The target is a bacterial DUF4258 domain-containing protein: MIHLKIFWEDEIREMRNALRTNTGFIVSEHFFKDRMLQRDISLMEVAEIILYGDIVEGFDVAKYPGYCNSDPVRSIIGKTSSGRILTVGVAIKSKQSFCVVTGYEGITPRLQNVAYDKGLLEENIVC

The starting binder is a 124-residue nanobody: AVQLQASGGGFVQPGGSLRLSCAASGFTVSTSDAGWFRQAPGKEREFVSYIDDDGGSTYYADSVKGRFTISRDNSKNTVYLQMNSLRAEDTATYYCAKLELTKTGNRYVMVLYWGQGTQVTVSS

Structure prediction before any mutation:
């Protein structure tokens, strides 16, 4: 647990560097079809979350809820310039190679306290 | 080859205005997202604004909302950034950028291309 969190700062730095290359960052076919072709989440919104968001959770191989992931996954949460709160799931293919595998607007219940601590919510929801 | 040429920078007093232009070659801006980033000395390059490929959706960093306006002119293959109410903290080299998603084999690759920068200096 502690080792995964210790490496998150380095991992997000490498993800941001990978945005500058044509070999370091890819988008899965499912994410492209389900979000980008439907104009639900744009390429710039993905880039904003990676550039300015924070890694708030990580999953080892096969541990992502509802999906048997073949690579470790990191959830990155942030706020776009349009004010949308997005969570983007990024698979780590290697130290310098990444893939966007999921994305959605909002904050799941398991992340509410973390999002509040990161300043993405003005206050926790009552109840 | 993809090339982006930013121009229109200069010296301006606080409260003044400038209009930056980004002329593209090697691709058509009407078919790709385009935007502006800026970098002050000793700092990381930061997002300023972008406009999507159909020109209908525009996005701005919180620090520039209400002061900057991005637009495009597809007949000139050019993206503009109108900067009003300029402040000292807007001093930076401004870069236009193209975000591209390209298919390479069976993968979709996301890349940011950067143009040469144009200097904006806001000082009394």
């Amino acid at each position: 647990m502690i080792h995964l969190k210790i490496f998150w700062e380095d991992e997000i730095r490498e993800m941001r560097n990978a945005l500058r290359t044509n070999t370091g960052f890819i988008v899965s076919e499912h994410f492209f079809k389900d979000r980008m072709l439907q104009r639900d989440i744009s390429l710039m919104e993905v880039a904003e979350i990676i550039l300015y968001g924070d890694i708030v959770e990580g999953f080892d191989v096969a541990k992502y809820p509802g999906y048997c992931n073949s690579d470790p996954v990191r959830s990155i949460i942030g706020k776009t310039s349009s004010g949308r709160i997005l969570t983007v799931g990024v698979a780590i293919k290697s130290k310098q190679s990444f893939c966007v595998v999921t994305g959605y607007e909002g904050i799941t219940p398991r992340l509410q306290n973390v999002a509040y601590d990161k300043g993405l919510l003005e206050e926790n929801i009552v109840c | 080859a993809v090339q982006l040429q930013a121009s229109g920078g200069g010296f301006v007093q606080p409260g003044g205005s400038l209009r930056l232009s980004c002329a593209a070659s090697g691709f058509t801006v009407s078919t790709s997202d385009a935007g502006w980033f800026r970098q002050a000395p000793g700092k990381e390059r930061e997002f300023v604004s972008y406009i999507d490929d159909d020109g209908g959706s525009t996005y701005y960093a919180d620090s520039v909302k209400g002061r900057f306006t991005i637009s495009r002119d597809n007949s000139k293959n050019t993206v503009y950034l109108q900067m009003n109410s300029l402040r000292a903290e807007d001093t930076a080299t401004y870069y236009c950028a193209k975000l591209e998603l390209t298919k390479t084999g069976n993968r979709y690759v996301m890349v940011l291309y950067w143009g040469q920068g144009t200097q904006v200096t806001v000082s009394s």

The site combines target helices bearing L19, F32, M36, L43 and M44 with a strand running from F25 to V27. The nanobody meets this largely hydrophobic surface with its CDR3 loop, along with parts of CDR2 and the framework. Residues are numbered sequentially along each chain, not by an antibody scheme.

All the structures and binding effects here are computed estimates that would need confirming in the lab. Each candidate is made from, and compared with, the best design so far, called the parent sequence.

In the M110->F candidate, the interaction with the target is predicted to be preserved. The binder's M110, in CDR3, lies among target L19, F25, L43 and V46 and forms a backbone hydrogen bond with F25. Phenylalanine keeps that bond and trades V46 for target V27 and V100, while binder L101 loses touch with target V27 and M36. The pocket seems to accept a plain aromatic ring for no net gain, so methionine stays.

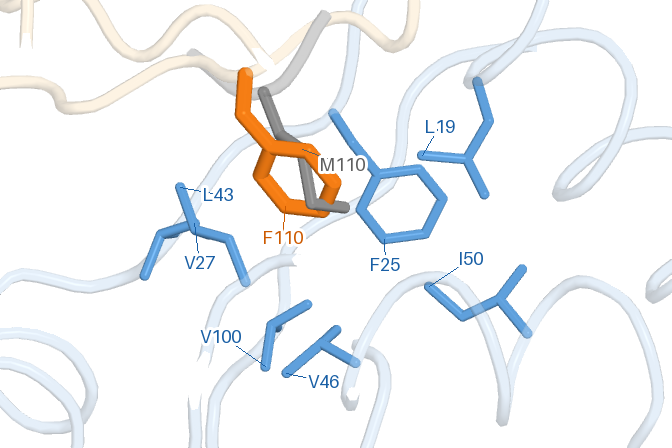
M110->F, with the old side chain in gray, the new one in orange, and target L19, F25, V27, L43, V46, I50 and V100 in blue. Here and below, any dashes link polar atoms that lie close in one sampled model; the text goes by what most predictions agree on, which may be fewer bonds.

Engagement of the target by the L101->Y + Y108->L candidate is predicted to wane. In the parent sequence, these CDR3 residues share a patch: L101 touches target V27, F32, M36 and L43, while Y108 covers target V27, E29 and F32. With the two swapped, the nanobody cannot be placed reliably. The patch may need each shape in its own place, though either mutation could be responsible.

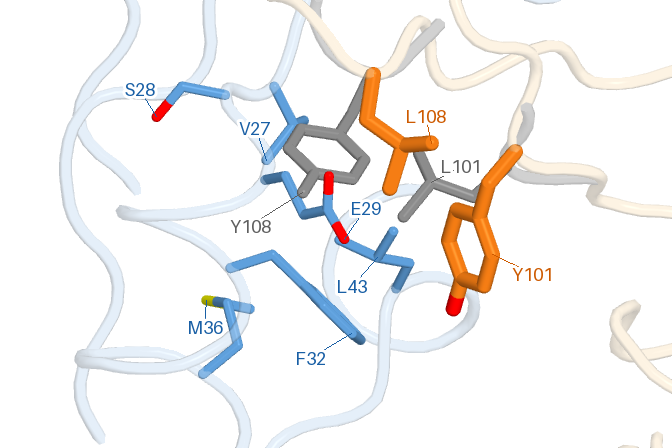
L101->Y + Y108->L beside target V27, S28, E29, F32, M36 and L43.

If D52->L + Y59->F is made, binding is expected to be comparable. In CDR2, D52 has no consistent partner, and its replacement only grazes target M44. Y59 rests against target S82, whereas phenylalanine brushes S81 and S82. The added hydrophobic character apparently finds little to bury itself against, and neither mutation is kept.

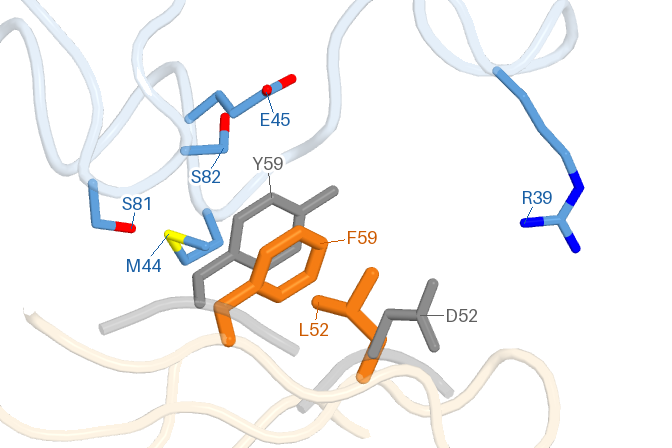
D52->L + Y59->F with target R39, M44, E45, S81 and S82.

With Y50->G, the modelled interaction holds about level. This CDR2 tyrosine hydrogen-bonds to target S42 and leans on target M44, and glycine gives up both contacts. They may be worth less than they look, perhaps because water can replace an exposed hydrogen bond. The parent sequence keeps its tyrosine.

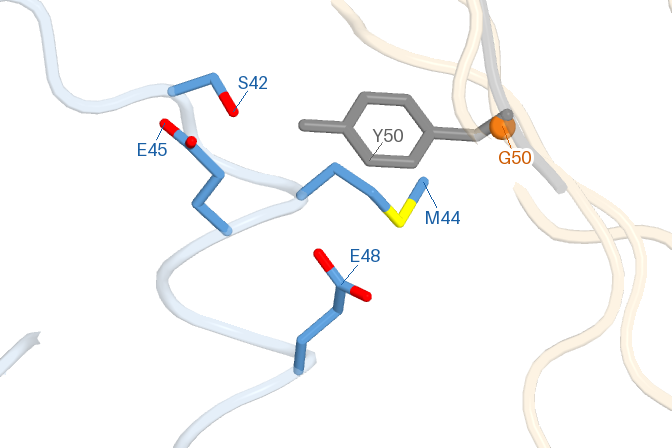
Y50->G near target S42, M44, E45 and E48.

Predicted engagement by the R107->Y + V111->T candidate persists essentially unchanged. In CDR3, R107 lies against target I26, close to the like charge of target K93. Tyrosine removes the binder's charge there and keeps the I26 contact. Threonine at 111 retains valine's contact with target N22 but loses T21. These effects are either small or offsetting, and the pair is set aside.

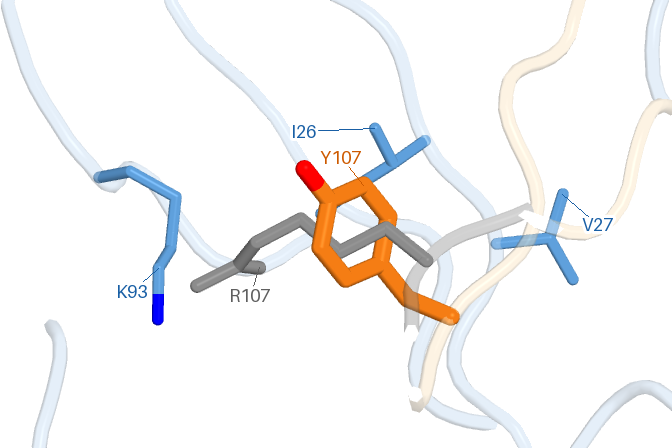
R107->Y beside target I26, V27 and K93.

If L99->Y is made, binding is expected to be poorer. The binder's L99, near the start of CDR3, sits against target L43 and M44, and with tyrosine there is no dependable model of the complex. A likely reading is that the longer, rigid ring and its polar tip fit badly where leucine meets the helix.

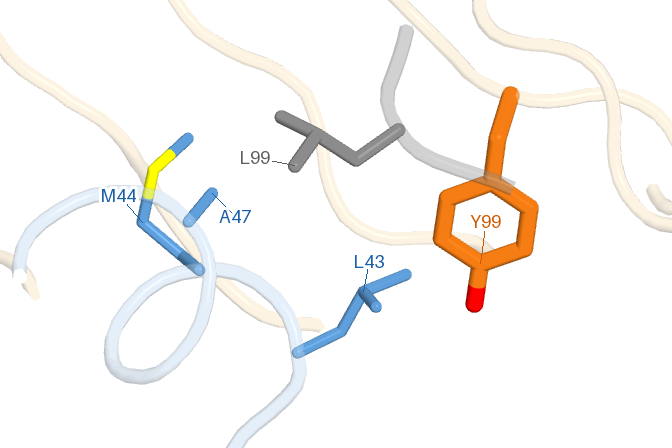
L99->Y laid onto the parent sequence's pose, with target L43, M44 and A47.

In the E100->Y + L112->I candidate, the computed interaction is maintained. CDR3 position 100 only skims target L43 with either side chain. Further along the loop, isoleucine keeps leucine's contact with target L19, while the backbone hydrogen bond moves from L19 to target N22. A marginal position and a conservative exchange seem to change little, so the parent sequence stands.

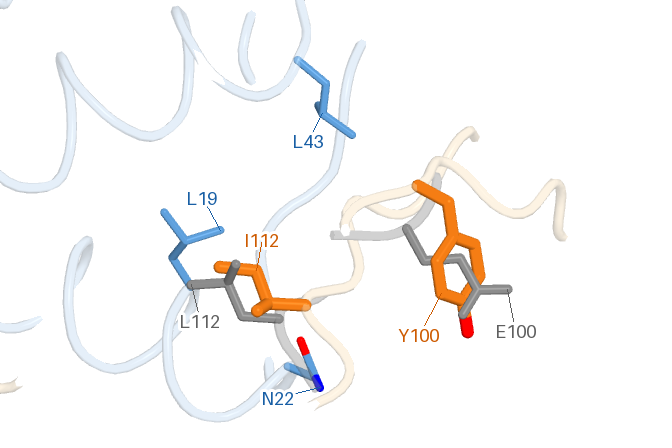
E100->Y + L112->I with target L19, N22 and L43.

Engagement by the D54->R + L112->F candidate is predicted to intensify. F112 rests on target L19, as leucine does, and its backbone bonds to target N22. Framework E44 gains a salt bridge with target R20, although framework F37 loses target L51. In CDR2, R54 makes fuller contact with target R39 than aspartate does, but brings two positive charges together. The larger hydrophobic face at 112 and the new salt bridge are plausible sources of the gain, though this candidate cannot separate the two mutations. It becomes the parent sequence.

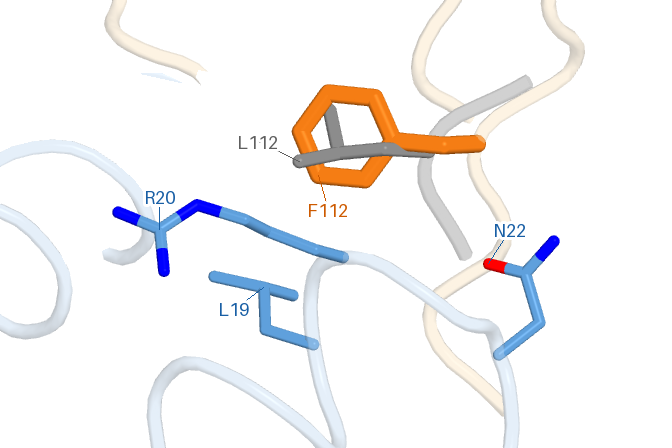
L112->F beside target L19, R20 and N22.

If R54->D + F112->K is made, binding is expected to be far poorer. The nanobody has no trustworthy placement, so there are no new contacts to read. Position 54, next to target R39, merely returns to its starting residue, which leaves K112 as the only difference from the starting design. Suspicion therefore falls on the lysine, which would put a charge where leucine, isoleucine and phenylalanine all lie against target L19.

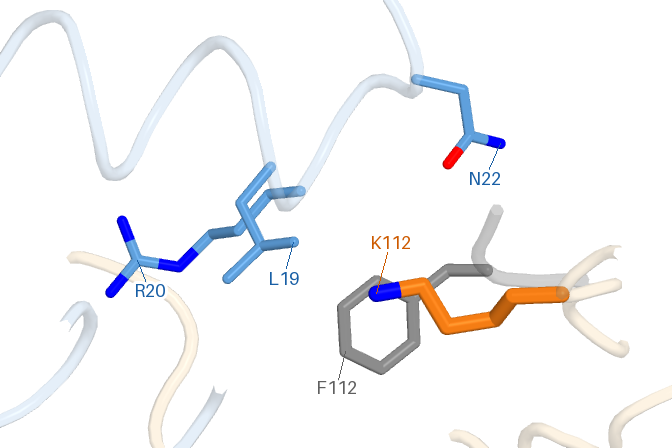
F112->K laid onto the parent sequence's pose, with target L19, R20 and N22.

In the A34->M candidate, the predicted interaction is strengthened. Neither residue at this CDR1 position makes lasting contact with the target. Elsewhere, binder F37 now reaches target M44, and binder M110 reaches target A47. Methionine may adjust the nanobody's own packing and so reshape its binding face, but direct contacts do not explain the result. The mutation is carried forward.

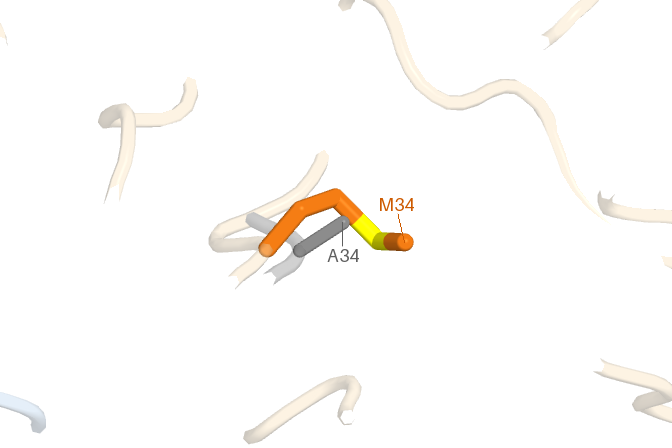
A34->M, with no target residue near enough to be drawn.

Modelled engagement grows stronger with D33->I + R54->D. In CDR1, D33 has no regular partner, whereas isoleucine settles onto target L43 and M44, the same pair that binder L99 touches. Aspartate at 54 has only glancing contact with target R39 but removes the pairing of like charges. Covering more of the hydrophobic helix and easing repulsion could both help, even though binder F37 slips off target M44. Both mutations enter the parent sequence.

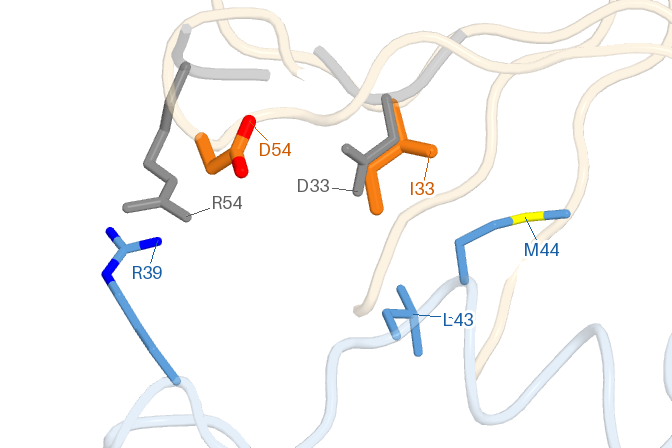
D33->I + R54->D with target R39, L43 and M44.

With L99->D, binding is expected to be much poorer. The mutation removes the leucine lying against target L43 and M44, and no reliable bound arrangement emerges. Aspartate would have to shed water to sit on these nonpolar side chains, with little in return. Together with the tyrosine result, this suggests that position 99 needs both hydrophobic character and a suitable size.

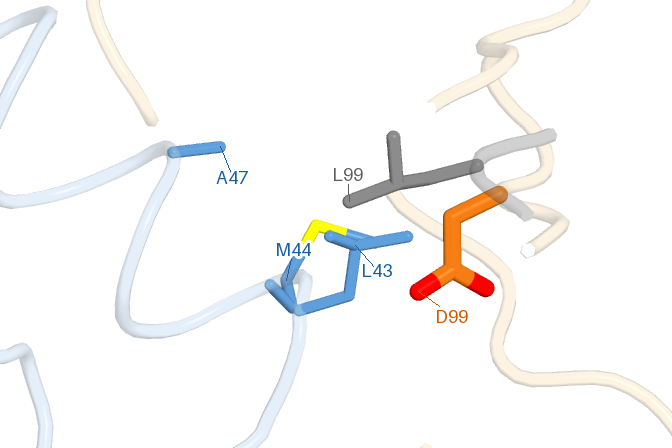
L99->D laid onto the parent sequence's pose, with target L43, M44 and A47.

In the L101->I + R107->D candidate, the computed interaction is weakened. Isoleucine still touches target V27, F32, M36 and L43. D107 rests on target I26, which R107 only grazes in the parent sequence, and binder D53 gains a salt bridge with target R39. These contacts do not account for the loss. Isoleucine's branching or the reversed charge might disturb CDR3, and neither is kept.

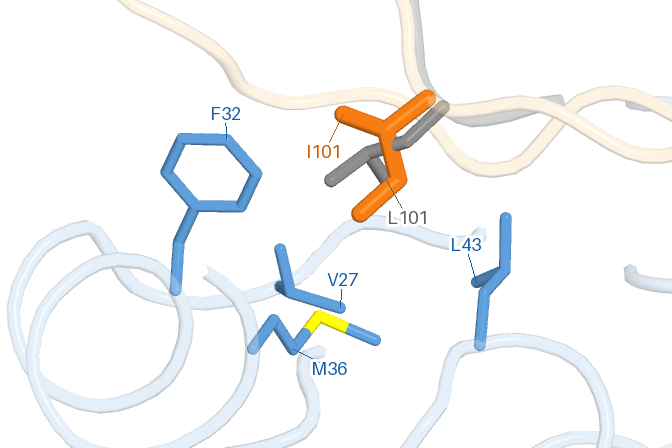
L101->I among target V27, F32, M36 and L43.

Engagement by the D52->H + M110->W candidate is predicted to fall sharply. Histidine makes fuller contact with target S42 than aspartate does. Tryptophan keeps all of methionine's partners and adds target I50 and V100, but binder I33 loses target L43. The bulky ring may shift the surrounding interface, though H52 could share the blame. Touching more residues does not guarantee a better fit.

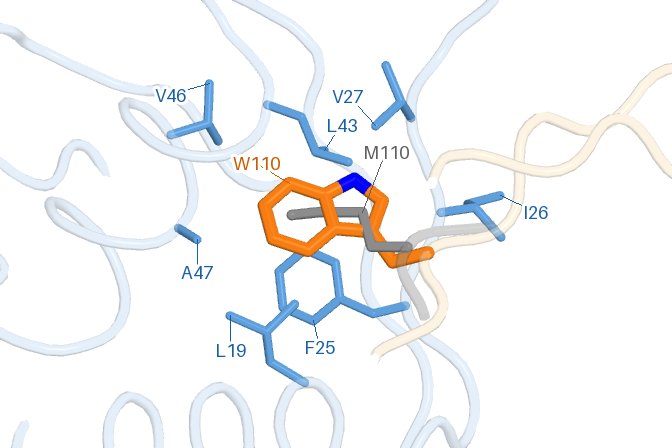
M110->W among target L19, F25, I26, V27, L43, V46 and A47.

If Y59->H + L101->Q is made, predicted binding is far poorer. Histidine gives up tyrosine's contact with target S82 but gains a hydrogen bond to target S81. Glutamine still meets target F32 and L43 while losing V27 and M36. A polar amide in this hydrophobic patch is the more obvious liability, although it is not tested alone.

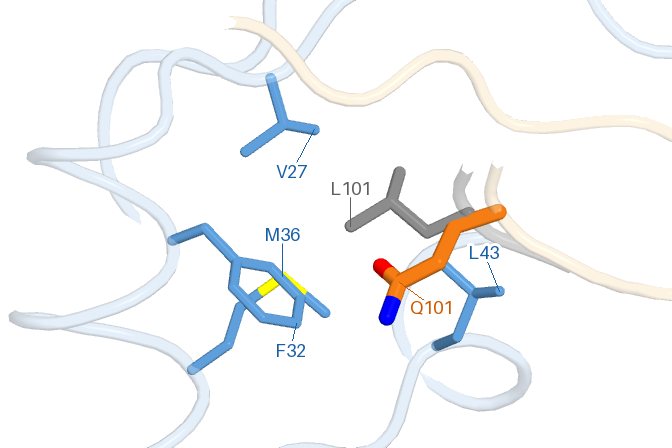
L101->Q beside target V27, F32, M36 and L43.

In the Y50->H + M110->Y candidate, the modelled interaction is greatly weakened. Histidine preserves the contact with target M44. Y110 keeps the backbone bond with target F25 and adds a hydrogen bond to the backbone of target L43. However, both it and binder F112 lose target A47, and binder Y108 no longer rests on target V27. Since phenylalanine is tolerated at 110 in the starting design, burying the hydroxyl may cost more than its bond repays, though H50 may also contribute.

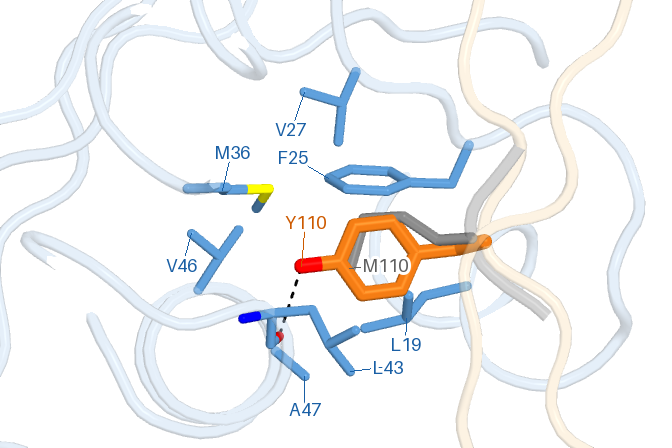
M110->Y among target L19, F25, V27, M36, L43, V46 and A47.

Engagement by the L101->A candidate is expected to wane. Of leucine's partners on the target, alanine reaches only F32, leaving V27, M36 and L43 behind. Neighboring contacts shift too, with binder I33 losing target L43 and binder V109 losing target I26. As a single mutation, this is the clearest sign that position 101 needs enough side chain to span the patch. Leucine stays.

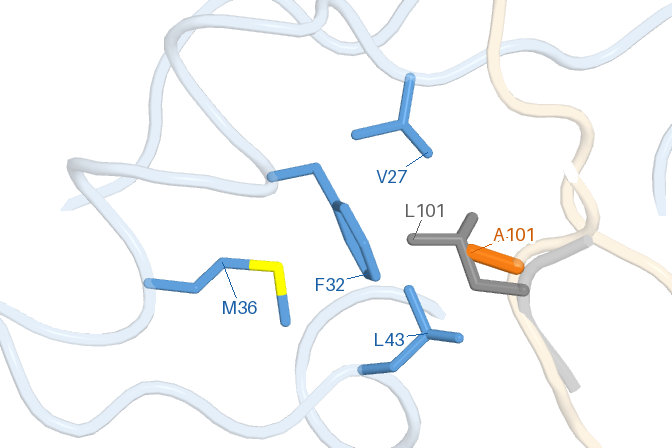
L101->A beside target V27, F32, M36 and L43.

The best design overall carries D33->I + A34->M + L112->F, with position 54 back at aspartate, and is predicted to bind far better than the start.

Its sequence is: AVQLQASGGGFVQPGGSLRLSCAASGFTVSTSIMGWFRQAPGKEREFVSYIDDDGGSTYYADSVKGRFTISRDNSKNTVYLQMNSLRAEDTATYYCAKLELTKTGNRYVMVFYWGQGTQVTVSS

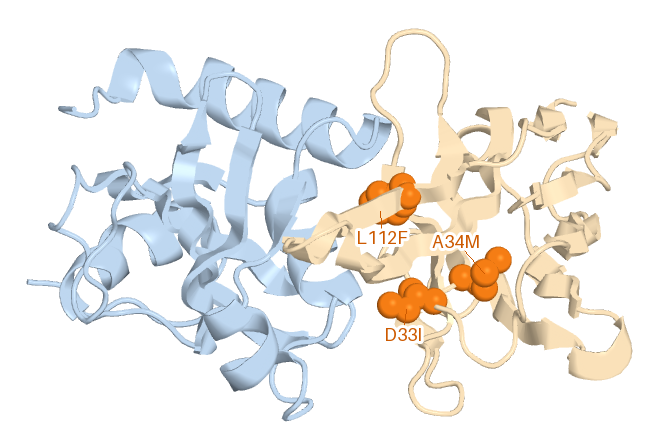
The final complex, with the target in pale blue, the binder in pale orange, and the side chains changed by D33->I + A34->M + L112->F as orange spheres.

The predictions favor a binder that covers this site with hydrophobic side chains of well-matched size, mostly from CDR3. They favor leucine at 99 against target L43 and M44, leucine at 101 across target V27, F32, M36 and L43, and methionine at 110 in the pocket by target L19 and F25, where phenylalanine also appears acceptable. The backbones of binder Y108 and M110 hold the loop against the target's strand.

Around that core, the favored design has isoleucine at 33 on the target's L43 and M44, and phenylalanine at 112 against target L19, A47 and L51, though each arrives alongside another mutation. Methionine at 34 seems to help indirectly. In the framework, F47 lies against target M44, Y52 and S81, and E44 pairs with target R20. Binder positions 50, 52, 59, 100, 107 and 111 each accept at least one substitution with little predicted effect.

The clearest things to avoid are aspartate or tyrosine at 99 and a side chain as short as alanine at 101. Paired mutations also caution against lysine at 112, tryptophan or tyrosine at 110, and glutamine, tyrosine or even isoleucine at 101. In these predictions, an extra contact or hydrogen bond is no substitute for a nonpolar side chain that fits.